# An antibody Fv against an excisionase-family DNA-binding protein

Target sequence: MTDDLLTAGEVAARLRATPRFVRRLVAERRIAYVKVGRLVRFEPAAVAAYIEANRVVPTSRAKLRRQFGVVA

Starting Fv: VH: QVQLQQSGPRLVRPSQTLSLTCAISGDSINKEEDALSWIRQSPSRGLEWLGRTSSYSRGKNEYAVSVKSRITVNPDTSRNQFTLQLNSVTPEDTALYYCARRTIDDDDTRKYYWGQGTLVTVSS VL: QSALTQPASVSGSPGQSITISCTGTSSDIGKHDYVTWYQQHPDKAPKVLLYYVDLRASGVSSRFSGSKSGNTASLTISGLQAEDQADYHCSSVASNNQRVFGGGTKLTVL

The site on this excisionase-family protein included the N-terminal loop with acidic Asp3 and Asp4, a helix bearing Glu10 and Arg14, strand residues Val36, Leu39 and Arg41, and nonpolar Leu6 and Pro44. Nothing was measured in a lab: the structures and the verdict on each mutation all came from prediction.

Binder residues are marked VH or VL, and unmarked residues are the target's. Numbering is sequential along each chain. Each design was built on, and compared with, the best so far, called the incumbent.

## The N-terminal loop and its surroundings

Design 1 made VL p.Tyr34Trp in CDR-L1, where tyrosine lay against Met1, Asp4 and Pro44. It ranked higher and became the incumbent. Tryptophan gave up Met1, added Asp3 and Leu6, and hydrogen-bonded to the Asp3 backbone. Its larger ring probably covered the nonpolar patch more fully.

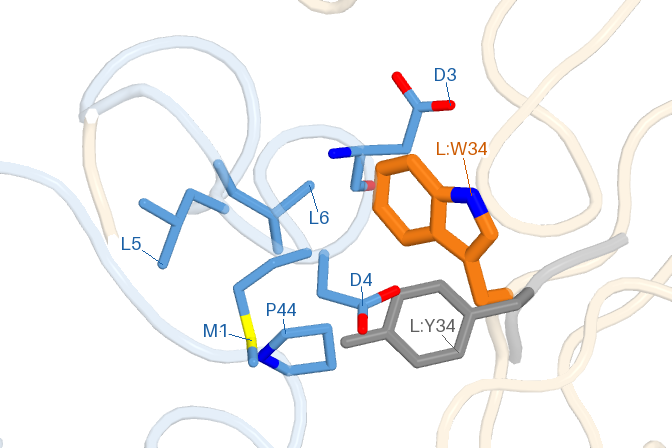
VL p.Tyr34Trp, old side chain gray and new orange, with target residues including Asp3, Asp4, Leu6 and Pro44 in blue. In every panel, a dashed line is a polar contact in that particular model; the text goes by what most predictions agree on, which may be fewer bonds.

Design 2 combined VH p.Arg102Leu and VH p.Ile104Val in CDR-H3 with VL p.Trp34Phe. The arginine had paired with Asp3, the isoleucine touched Thr7, and the tryptophan spanned the loop and Pro44. The combination ranked far lower. Valine kept Thr7, but leucine only grazed Asp4, and phenylalanine lost Asp3 and Leu6. Both the missing charge and the smaller ring may have mattered.

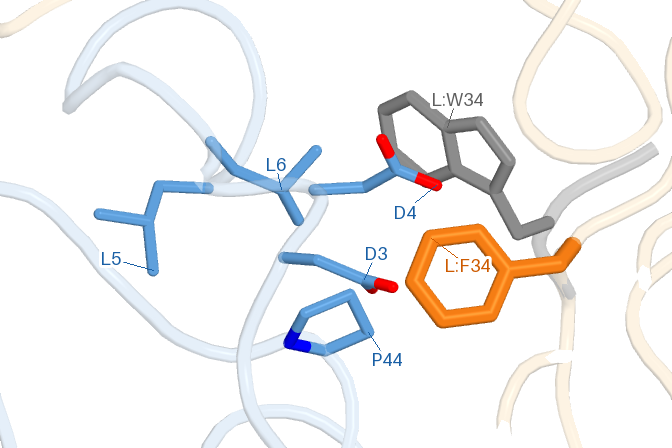
VL p.Trp34Phe with target Asp3, Asp4, Leu6 and Pro44.

Design 3 joined VH p.Arg102Leu to VL p.Asp33Trp in CDR-L1 and VL p.Tyr51His in the framework. The old residues made salt bridges to Asp3 and Arg14 and a hydrogen bond to Glu10, respectively. This was computed to be strongly unfavorable. The complex could not be placed reliably, so contacts offered no explanation.

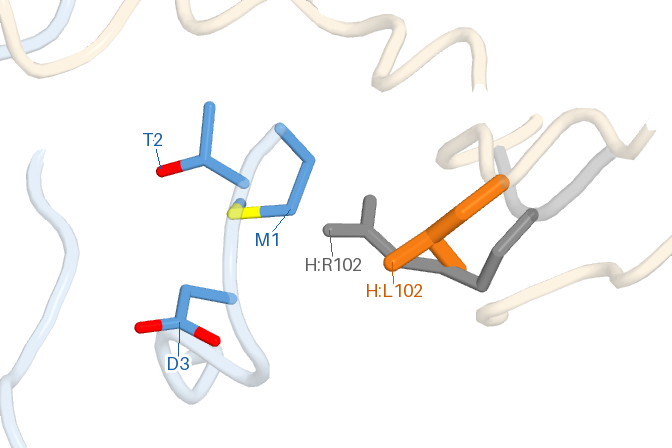
VH p.Arg102Leu with target Met1, Thr2 and Asp3.

Design 4 carried VH p.Glu32Val, VL p.Asp33Tyr and VL p.Trp34Asn. The CDR-H1 glutamate had skimmed Val36 and Gly37, the aspartate held Arg14, and the tryptophan covered Leu6 and Pro44. It ranked worse, and the pose moved. Valine remained peripheral, tyrosine met Pro44, and asparagine scarcely reached Asp3 and Asp4. Losing the large ring was one plausible cause.

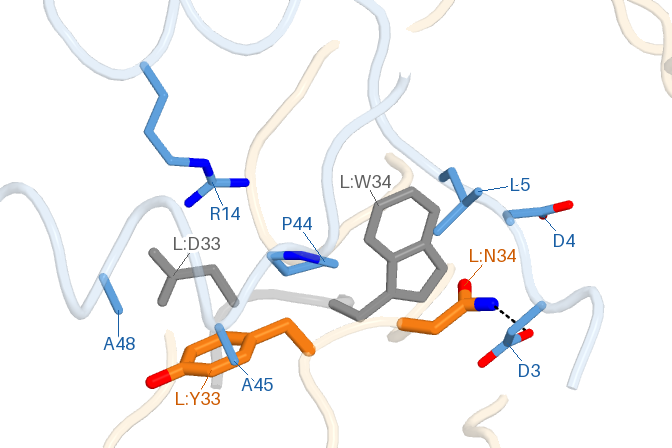
VL p.Trp34Asn and VL p.Asp33Tyr with target Asp3, Asp4, Arg14 and Pro44.

Design 5 introduced VH p.Ala35Arg in CDR-H1, VH p.Ser55Lys in CDR-H2 and VL p.Trp34Phe over the Leu6 patch. Alanine had brushed Asp3, while serine had no regular partner. The result ranked lower. Both new basic residues reached Asp3, arginine with a salt bridge, but phenylalanine again lost Asp3 and Leu6. The added charge apparently failed to offset that loss, or carried its own cost.

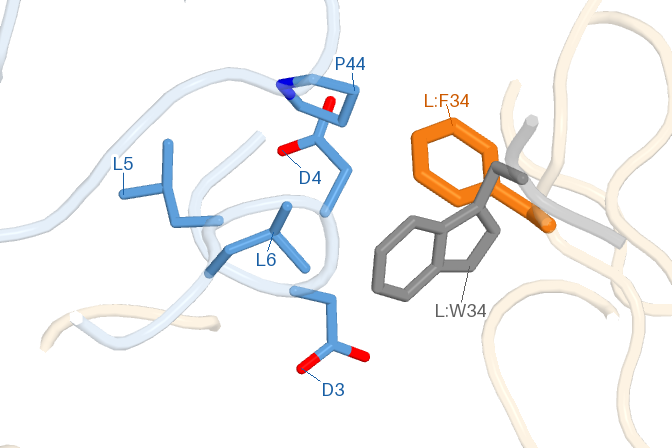
VL p.Trp34Phe beside target Asp3 through Leu6 and Pro44.

## Glu10, Arg14 and the aspartate pair

Design 6 tested VL p.Tyr51Asn alone, replacing a ring that rested on Glu10 and hydrogen-bonded to it. It ranked far worse. Asparagine found no consistent partner, and VL Trp34 slipped off Leu6. Although polar, asparagine was probably too short to do this framework tyrosine's job.

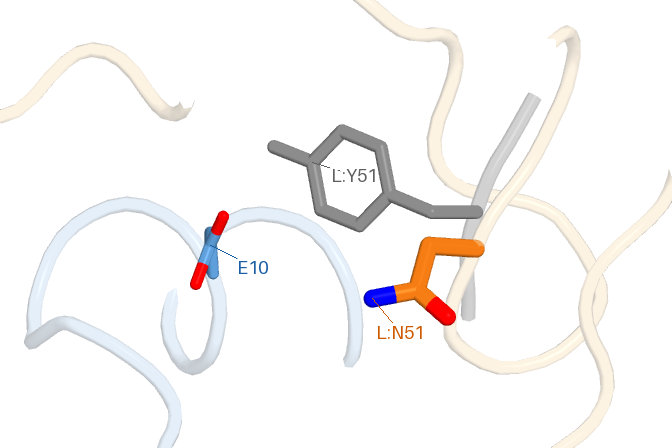
VL p.Tyr51Asn with target Glu10.

Design 7 made VL p.Asp33Ser at a salt bridge to Arg14. The ranking was essentially unchanged, and the incumbent stayed. Serine lost Arg14 and the pose shifted, with VH Arg52 gaining a bridge to Asp4 and VH Asp108 losing one to Arg41. The original pairing seemed dispensable, perhaps because VL Asp54 also engaged Arg14.

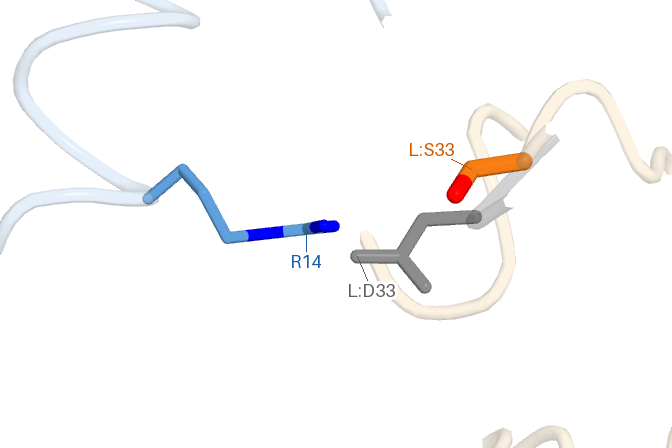
VL p.Asp33Ser with target Arg14.

Design 8 paired VH p.Arg102Tyr with VL p.Arg99His in CDR-L3, changing partners of Asp3 and Asp4, respectively. The pair was computed to be highly unfavorable. Neither replacement kept a stable contact, although VH Arg52 picked up Asp4. The acidic loop likely preferred long, positively charged side chains, but the two losses could not be separated.

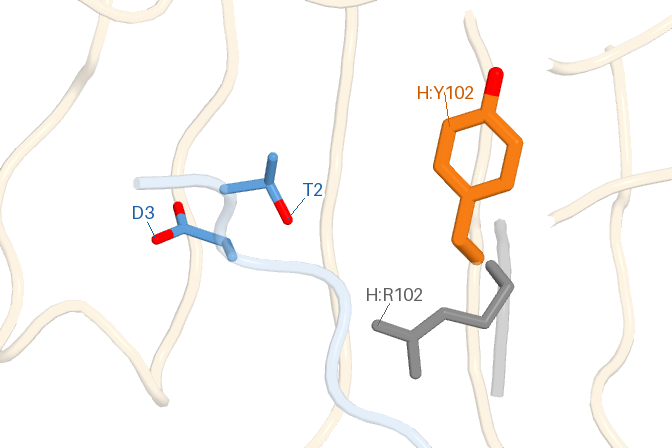
VH p.Arg102Tyr with target Thr2 and Asp3.

## Thr7, Val36 and the N-terminus

Design 9 made VH p.Ile104Val at the Thr7 contact and VL p.His32Tyr at a CDR-L1 position with no steady partner. It ranked better, and both mutations were carried forward. Valine still touched Thr7, and tyrosine stayed unengaged. Elsewhere, VH Tyr56 gained packing against Asp3 and Arg41, and VL Tyr52 gained a hydrogen bond to Arg14. The benefit may have been indirect, since the mutated residues' own contacts did not explain it.

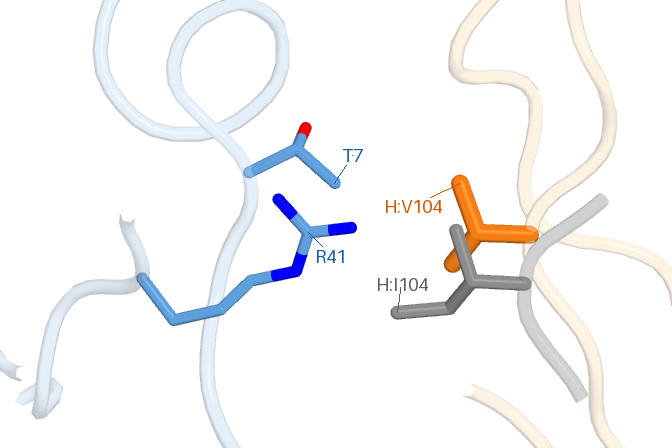
VH p.Ile104Val with target Thr7 and Arg41.

Design 10 combined VH p.Glu32Met with VL p.Val93Ala and VL p.Asn97Ile in CDR-L3. Glutamate had grazed Val36, Arg38 and Leu39, valine had brushed Asp4, and asparagine had hydrogen-bonded to the Met1 backbone. Computed to be favorable, this became the incumbent. Methionine settled against Val36, alanine stayed marginal, and isoleucine let go of Met1. VL Asn96 also met Thr2, and VH Asp108 paired with Arg41. A nonpolar partner plausibly suited Val36, though no single mutation could take the credit.

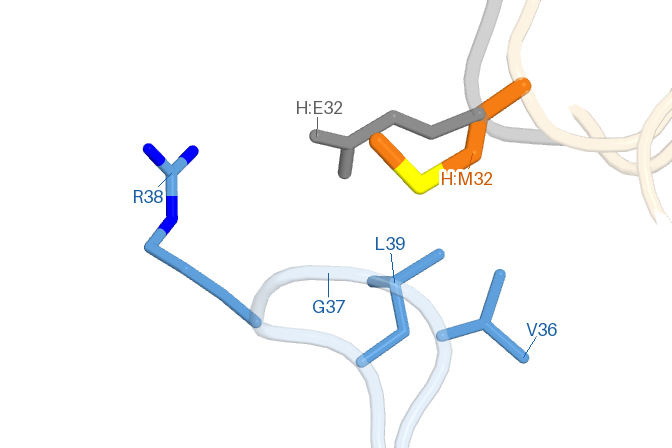
VH p.Glu32Met with target Val36 through Leu39.

## The helix face around Glu10

Design 11 changed CDR-L2 with VL p.Tyr52Trp and VL p.Leu55Arg. Tyrosine had contacted Leu6, Arg14 and Pro44, hydrogen-bonding to Arg14, while leucine leaned on Glu10. It ranked lower. Tryptophan added Glu10 and Val47 but kept only the backbone hydrogen bond to Arg14, and arginine touched Glu10 without a salt bridge. The extra bulk may have disturbed the fit, as VH Met32 also left Val36.

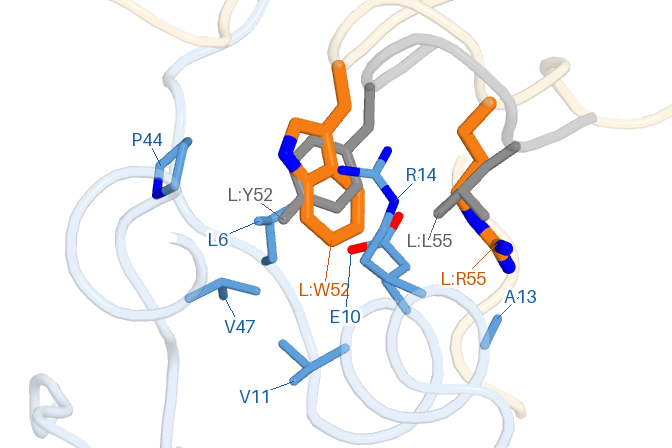
VL p.Tyr52Trp and VL p.Leu55Arg with target Leu6, Glu10, Arg14, Pro44 and Val47.

Design 12 tested VH p.Arg110Tyr in CDR-H3, where arginine bonded to the Leu5 backbone and paired with Glu10. This single mutation ranked far lower. Tyrosine preserved the Leu5 bond and lay against Leu5, Thr7 and Glu10, with a backbone hydrogen bond to the last. The salt bridge was gone, however, suggesting that charge mattered more here than added packing.

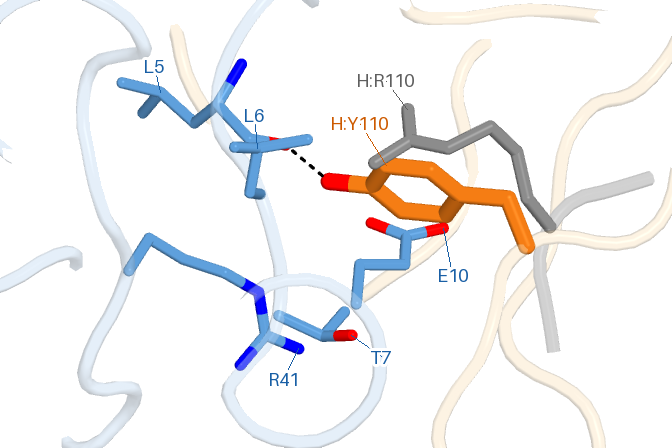
VH p.Arg110Tyr with target Leu5, Thr7 and Glu10.

## Aromatic and charged contacts along the loop

Design 13 brought together VH p.Tyr56Leu in CDR-H2, VL p.Tyr51Val and VL p.Arg99Lys. The VH tyrosine had spanned Asp3, Leu5 and Val36, the VL tyrosine held Glu10, and the arginine paired with Asp4. The set was computed to be strongly unfavorable. Leucine retained only Val36, while valine and lysine lost their partners. Any of these losses could have contributed, and even conserving the charge did not preserve the bridge to Asp4.

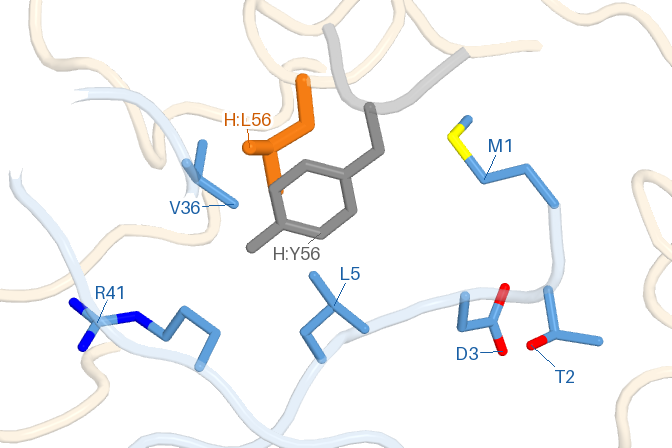
VH p.Tyr56Leu with target Asp3, Leu5, Val36 and Arg41.

Design 14 made VL p.Trp34Tyr, where tryptophan then touched Asp4, Leu6 and Pro44. Restoring the starting residue ranked far worse. Tyrosine kept Asp4 and Pro44 but missed Leu6, as phenylalanine had. This isolated change supported the idea that tryptophan's reach mattered.

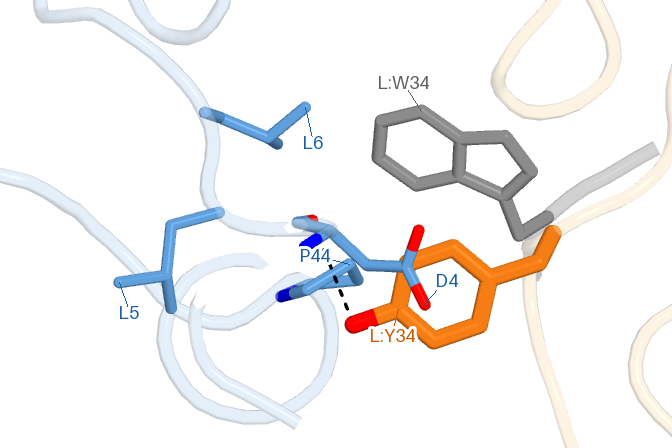
VL p.Trp34Tyr with target Asp4, Leu5, Leu6 and Pro44.

Design 15 paired VH p.Arg102Leu with VL p.Trp34Phe. Arginine had held both the side chain and backbone of Asp3, and tryptophan covered the Leu6 patch. The design ranked much lower. No trustworthy pose emerged, so the cause could not be read from contacts.

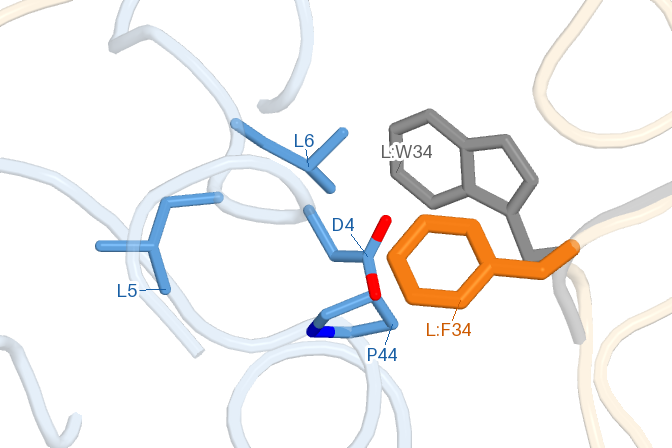
VL p.Trp34Phe with target Asp4, Leu5, Leu6 and Pro44.

Design 16 tested VH p.Tyr56Asn at the ring lying across Asp3, Leu5 and Val36. It was computed to be unfavorable. Asparagine made no lasting contact, and VH Ser54 and VH Arg102 lost hydrogen bonds to Asp3. The ring probably helped seat the loop for those residues.

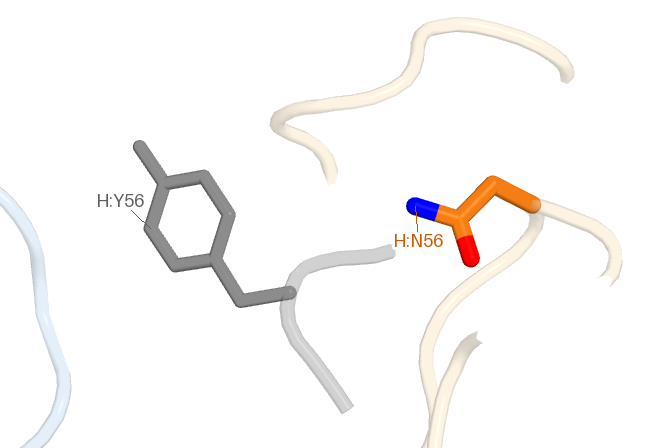
VH p.Tyr56Asn, with the old binder laid onto the new pose and no target residue near enough to draw.

## The whole interface

Design 10 was the best overall, ranking far above the start with a confidently predicted interface. It carried VH p.Glu32Met, VH p.Ile104Val, VL p.His32Tyr, VL p.Tyr34Trp, VL p.Val93Ala and VL p.Asn97Ile.

Final Fv: VH: QVQLQQSGPRLVRPSQTLSLTCAISGDSINKMEDALSWIRQSPSRGLEWLGRTSSYSRGKNEYAVSVKSRITVNPDTSRNQFTLQLNSVTPEDTALYYCARRTVDDDDTRKYYWGQGTLVTVSS VL: QSALTQPASVSGSPGQSITISCTGTSSDIGKYDWVTWYQQHPDKAPKVLLYYVDLRASGVSSRFSGSKSGNTASLTISGLQAEDQADYHCSSAASNIQRVFGGGTKLTVL

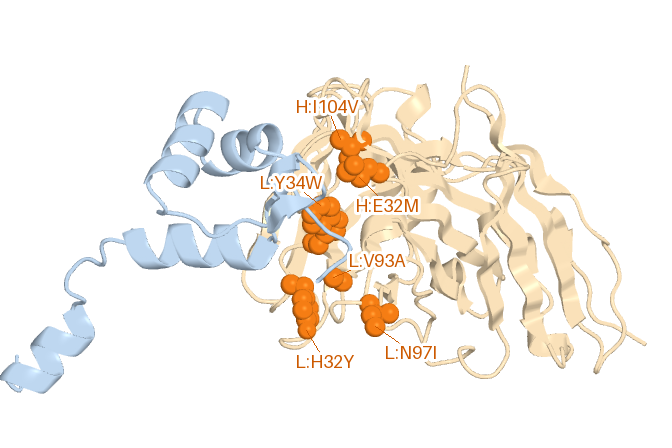
The final complex, target pale blue and binder pale orange, with side chains that differ from the start as orange spheres.

Single mutations showed most clearly what the predictions favored: VL Trp34 reaching Leu6 and Pro44, positively charged VH Arg110 and hydrogen-bonding VL Tyr51 at Glu10, and aromatic VH Tyr56 across Asp3, Leu5 and Val36. Combined mutations suggested keeping VH Arg102 and VL Arg99 for the aspartate pair, VL Tyr52 for Arg14, and nonpolar VH Met32 beside Val36. VL Asp33 tolerated serine.

The predictions disfavored shrinking the contact rings or replacing those arginines, and extra bulk or positive charge did not, as tried, make up for a lost interaction.